# Tuning a minibinder against a Heliorestis NUDIX hydrolase

A histidine near the start of the target's chain marks this site on a NUDIX hydrolase from Heliorestis. The site spans several strands, a helix and neighboring loops, and a 74-residue minibinder meets it with two helices. All structures and outcomes here are computed, and none has been tested experimentally.

Target sequence: MFRHRMRAAAILVNAQKQVLLIHHRHPRRQYHWLSPPGGGVEKGETIFEAAEREMLEECNLHCKAQKLLYVVEWLDEVRKIHHLELYIQVQYLAGTLQKGRDPEVDEKDQMIFDCFFMTEKEIRAAILPVYPTILRNQFWQDYERNFQNHQVYLGREVEEL

Starting binder: MSEREEFLRMVLETIKAAREHDDNMSKEQAIHLVVILLSAAGFSAEELESYFEILSEFYDEEDIEEILRELREQ

The two are predicted to dock like this:
Amino acid sequence: MFRHRMRAAAILVNAQKQVLLIHHRHPRRQYHWLSPPGGGVEKGETIFEAAEREMLEECNLHCKAQKLLYVVEWLDEVRKIHHLELYIQVQYLAGTLQKGRDPEVDEKDQMIFDCFFMTEKEIRAAILPVYPTILRNQFWQDYERNFQNHQVYLGREVEEL
Amino acid sequence: MSEREEFLRMVLETIKAAREHDDNMSKEQAIHLVVILLSAAGFSAEELESYFEILSEFYDEEDIEEILRELREQ
Repeated sequence: MFRHRMRAAAILVNAQKQVLLIHHRHPRRQYHWLSPPGGGVEKGETIFEAAEREMLEECNLHCKAQKLLYVVEWLDEVRKIHHLELYIQVQYLAGTLQKGRDPEVDEKDQMIFDCFFMTEKEIRAAILPVYPTILRNQFWQDYERNFQNHQVYLGREVEEL
Repeated sequence: MSEREEFLRMVLETIKAAREHDDNMSKEQAIHLVVILLSAAGFSAEELESYFEILSEFYDEEDIEEILRELREQ
């Protein structure tokens, strides 16, 4: 039986039209992927506050949440968790990009390997999987239209690898 | 006071906040997102009816009936 969890993820695009992505690695398997900063919503906070908190924790950036951009589902078959991931547009306020680190975990076991800004061209050419998959395609058109009349619910993403 | 009730409240508060952050999100769009999230979490219309008092904190009866109707169609 799947448990259900809501996760917040932050979409930050800088003035050079680059989106902030985290290079993640699986702690026990040899695969890596790129996705925006994010995590579970804690008790007492909104999804918007969670996106702001995750940006500070994972990237050392103070941001202000703007609007909900996308809703994506995905399944963690190993843990039997059905994630509802909400992507929140955020505005940079302050801070210098610095990847987060869990001080109780050896460097080789850190989930966050690196963080950086990527252009549309770099994302389309990336060898690693990029989630959500809309970042390789329609996202940039939605961004240019300032997310007017865009499709918010994107359905289920399937982890291929 | 269950995990289901807590999840329902989180969905309702989240979409309420989404509308507050986005002047262009209509009530109809908000209702649709509520239905999508609750359907994804396995809520049946019958289960959701048992939370009518919680739903009425966020929506009037007409809107609650629309949520239930859409959920039955999932």

Every mutation is in the binder. Each mutant is made from the best design so far and compared with it, and only improvements are carried forward.

## 1. H21R

H21, on the binder's first helix, rests against target F48 and Q66. Arginine here is expected to enhance affinity greatly, and is kept. It retains those contacts, reaches target K67 and hydrogen bonds to the backbone of A65 and Q66. Its long side chain probably helps by delivering hydrogen-bond donors to backbone carbonyls.

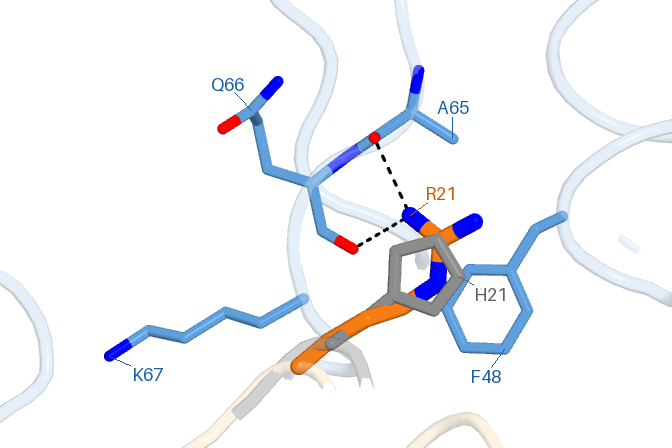
H21R with target F48, A65, Q66 and K67, showing the old side chain in gray, the new in orange and the target in blue. Only one of the repeated predictions is pictured each time, with dashes for its possible hydrogen bonds; the discussion ignores those that don't recur across predictions.

## 2. A41F

A41, on the binder's second helix, touches only target H4. The mutation is expected to enhance affinity, so it stays. The ring lies against target H4, E73, H82, H83 and L84, apparently filling space that alanine leaves empty. Binder R4 also gains a hydrogen bond to target H4, and binder L37 reaches target V71 and Y153.

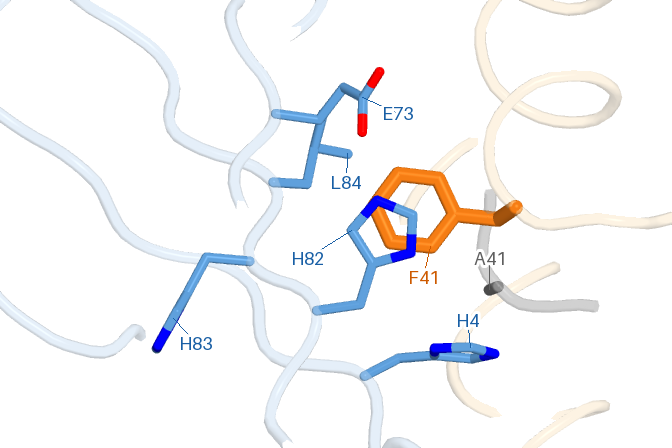
A41F with target H4, E73, H82, H83 and L84.

## 3. R4K and F7L

On the first helix, binder R4 hydrogen bonds to target H4, while binder F7 meets target H4 and L84. Together, these mutations are expected to reduce affinity sharply. Neither new residue holds a lasting contact. Charge and hydrophobicity are preserved, so shape may matter, though the two effects cannot be separated.

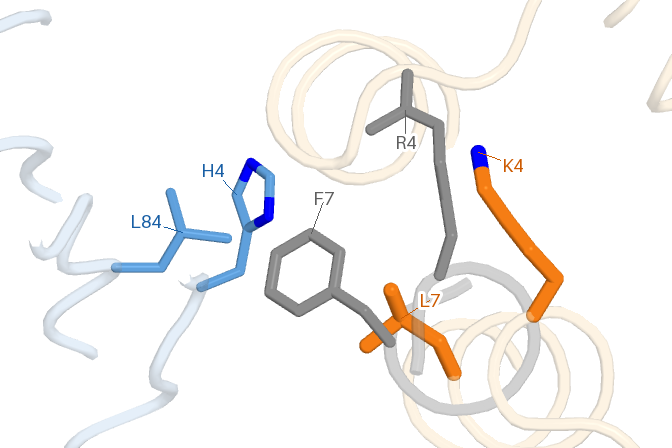
F7L and R4K with target H4 and L84.

## 4. F7Q

Here binder F7, lying against target H4 and L84, changes alone. A large reduction in affinity is expected. Glutamine finds no stable partner, and binder R4 loses its hydrogen bond. Since leucine also loses contact here, this spot seems to need a broad aromatic face.

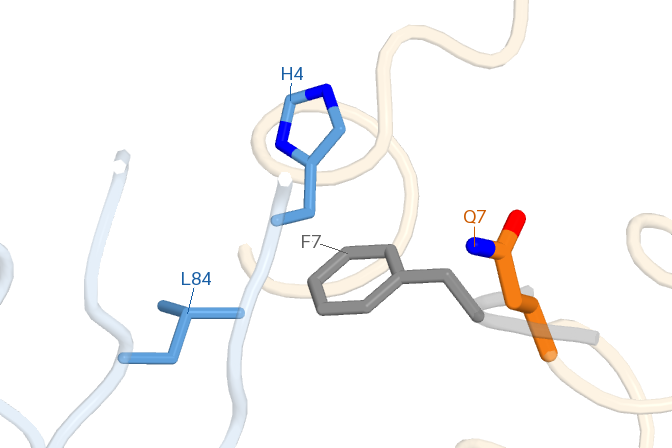
F7Q with target H4 and L84.

## 5. T14A and I36V

Binder T14, on the first helix, touches target I47, and binder I36, on the second, touches target Y153. The pair is expected to enhance affinity and joins the best design so far. A14 contacts target M6 and I47, while V36 keeps Y153, although binder R21 loses its bond to target Q66. Smaller side chains may seat the helices more comfortably, but neither mutation can be credited alone.

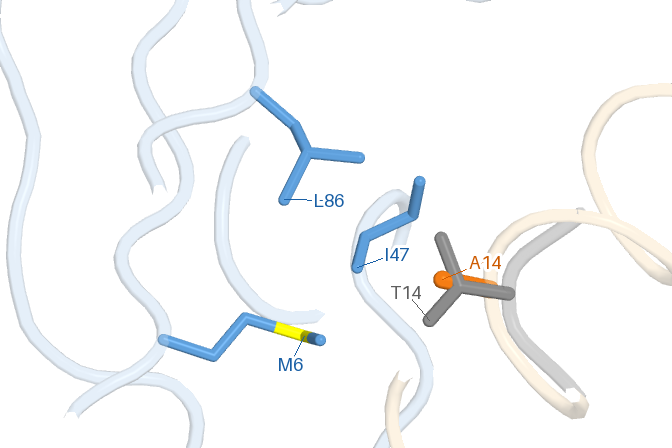
T14A with target M6, I47 and L86.

## 6. M10F and A14Y

Binder M10 lies against target M6 and V41, and binder A14, a turn along, against target M6 and I47. Making both aromatic is expected to reduce affinity greatly. The mutant has no reliably predicted binding position, so its contacts cannot be read. Crowding is plausible, particularly where tyrosine replaces a closely fitted alanine.

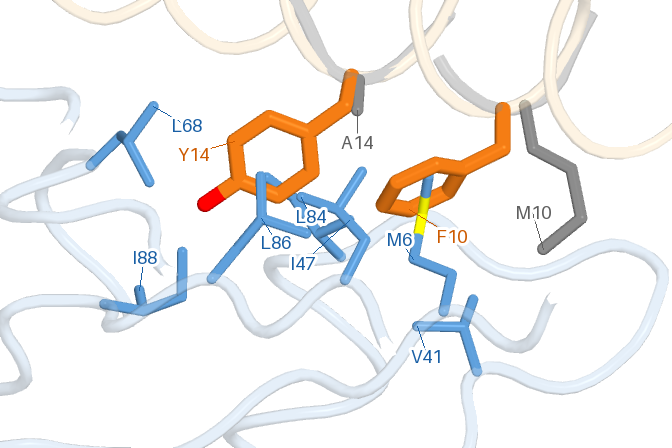
A14Y and M10F, laid onto the earlier design's pose, with target M6, V41, I47, L68, L84, L86 and I88.

## 7. R21E and D22F

Binder R21 touches target F48 and bonds to the A65 backbone, while binder D22, in the following loop, grazes target K67. Affinity is expected to fall steeply. F22 spreads over target F48, A65, Q66 and K67, but E21 makes no persistent contact. Glutamate cannot donate arginine's hydrogen bond, a likely cost, though F22 may share responsibility.

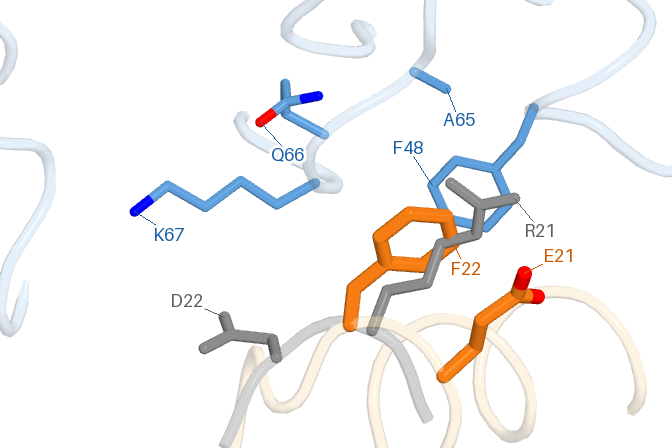
D22F and R21E with target F48, A65, Q66 and K67.

## 8. E3Y

Binder E3, early in the first helix, forms a salt bridge with target R3. Tyrosine is expected to leave affinity about the same. It leans on target R3 and H4 and hydrogen bonds to the H4 backbone, perhaps trading one modest interaction for another.

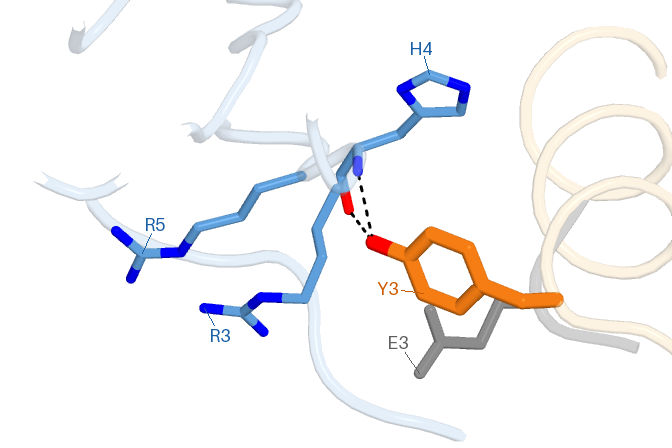
E3Y with target R3, H4 and R5.

## 9. A40R

Binder A40, on the second helix, touches target E73. Little change in affinity is expected. Arginine forms a salt bridge with E73 but also approaches the positively charged target R156, so attraction and repulsion may cancel.

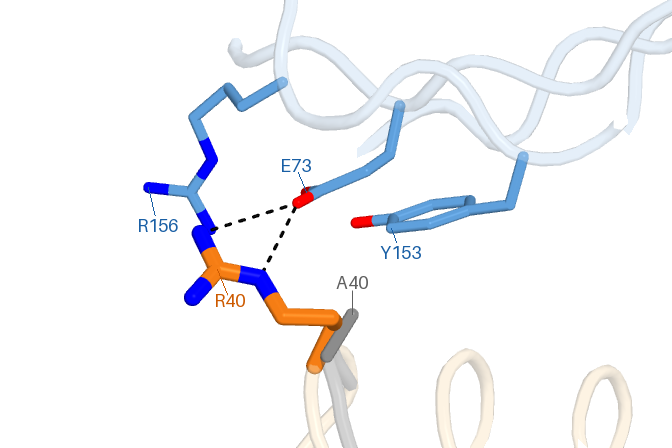
A40R with target E73, Y153 and R156.

## 10. M10Q

Binder M10 contacts the hydrophobic target residues M6 and V41. With glutamine, predicted affinity holds steady. Only the M6 contact remains, suggesting that the one with V41 contributes little.

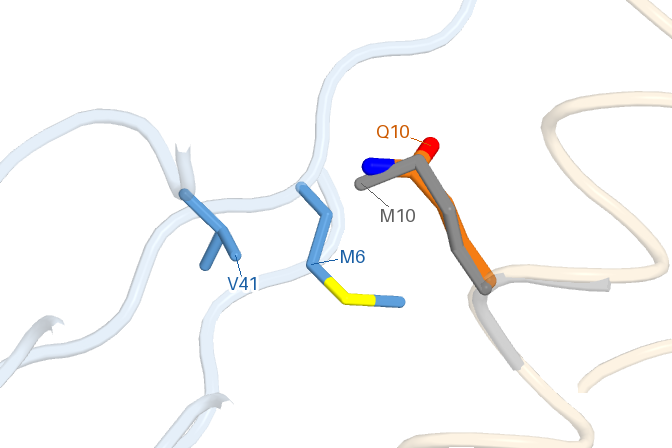
M10Q with target M6 and V41.

## 11. E3R

This mutation reverses the charge of binder E3, the salt-bridge partner of target R3. Affinity is expected to stay much as it is. Two positive charges now sit close together without evident cost, so the original bridge is probably dispensable.

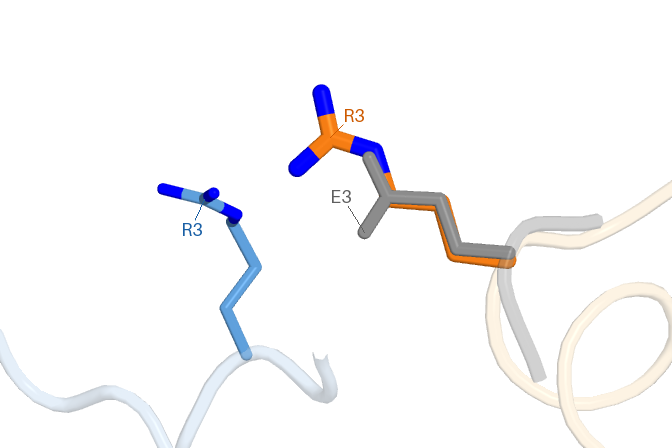
E3R with target R3.

## 12. V36A

Binder V36 rests against target Y153, a loop residue. Trimming it makes no appreciable difference to predicted affinity. Alanine still reaches Y153, so valine's branches appear unnecessary.

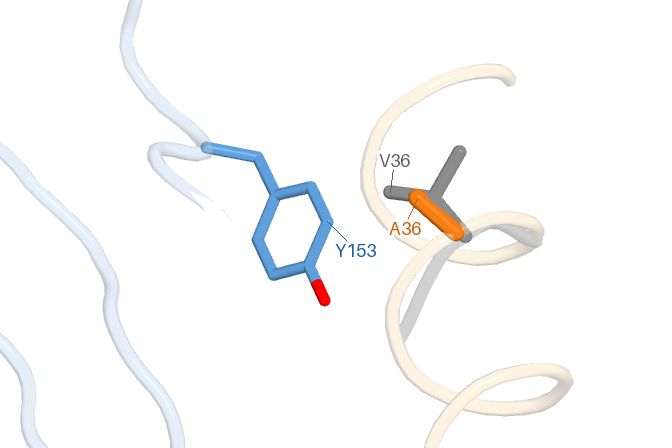
V36A with target Y153.

## 13. V11P and A40S

Binder V11, within the first helix, brushes target M6 and L84, and binder A40 touches target E73. This mutant is expected to reduce affinity substantially. P11 contacts M6, while S40 keeps E73 and adds a backbone hydrogen bond with target H82. However, binder R4, F7 and A14 each lose a contact. Proline distorting their helix is the likeliest cause, although serine is not tested alone.

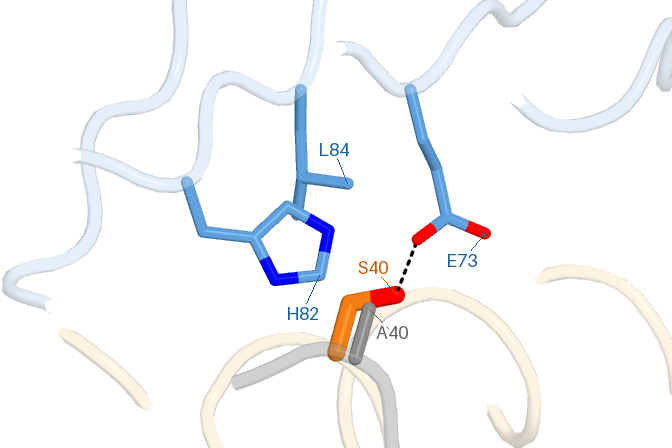
A40S, with the old binder laid onto the new pose, beside target E73, H82 and L84.

## 14. F41Y

Binder F41 nestles among target H4, E73, H82, H83 and L84. Adding a hydroxyl leaves expected affinity essentially unchanged. Tyrosine hydrogen bonds to the backbone of target H82, H83 and L84, but these bonds may only repay the cost of removing water from the hydroxyl.

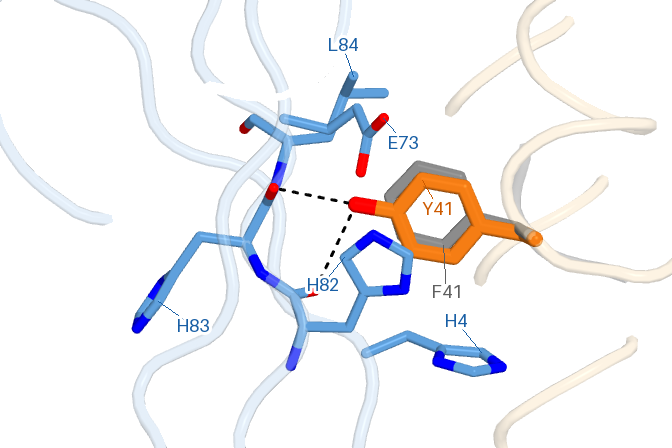
F41Y with target H4, E73, H82, H83 and L84.

## 15. A17L

Binder A17, on the first helix, touches target F48. Leucine is expected neither to enhance nor to reduce affinity noticeably. It keeps F48 and reaches target T46, so there seems to be room here but little reward for filling it.

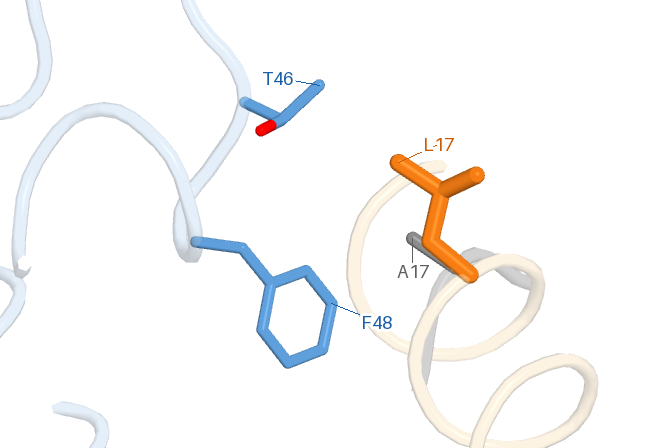
A17L with target T46 and F48.

## 16. E3Q and M10L

Binder E3 pairs with target R3, and binder M10 touches target M6 and V41. The double mutant has similar predicted affinity. Q3 touches R3 without a salt bridge and L10 keeps only M6, consistent with the earlier tolerance at both positions.

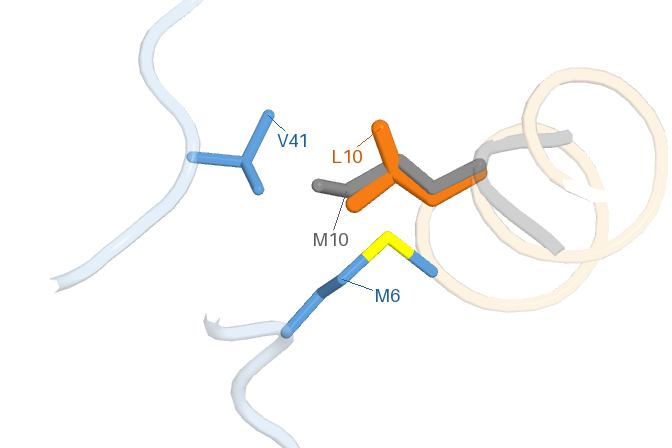
M10L with target M6 and V41.

## What this target wants

The best design overall is mutant 5, carrying T14A, H21R, I36V and A41F. Its interface is confidently modelled, and it is expected to bind far more strongly than the starting binder.

Final binder: MSEREEFLRMVLEAIKAARERDDNMSKEQAIHLVVVLLSAFGFSAEELESYFEILSEFYDEEDIEEILRELREQ

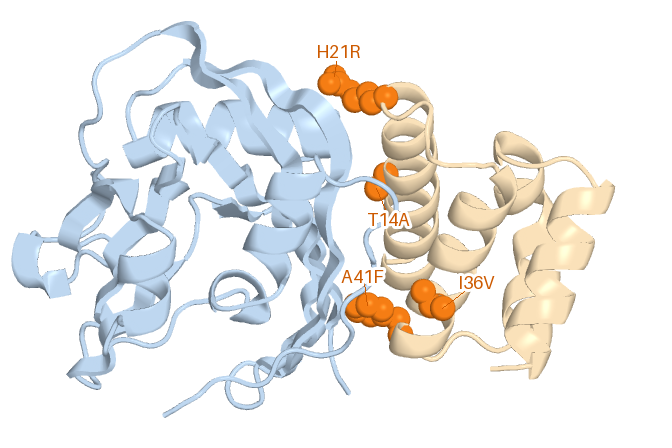
The final complex, with the target in pale blue, the binder in pale orange and the changed side chains as orange spheres.

The predictions favor aromatic rings at binder positions 7 and 41, both against target H4 and L84: phenylalanine at 7, and phenylalanine or tyrosine at 41. They also favor arginine at 21, beside target F48 and bonded to the A65 backbone. Small residues suit 14, facing target M6 and I47, and 36, facing target Y153, though their benefit appears only as a pair. Binder R4 and L37 supply supporting contacts, while positions 3, 10, 17 and 40 accept some variation without gain.

The predictions argue against losing the ring at 7. With less certainty, because these mutations come in pairs, they also disfavor bulky rings at 10 and 14, an acid at 21 and proline within the first helix. Extra salt bridges or hydrogen bonds do not by themselves ensure higher predicted affinity.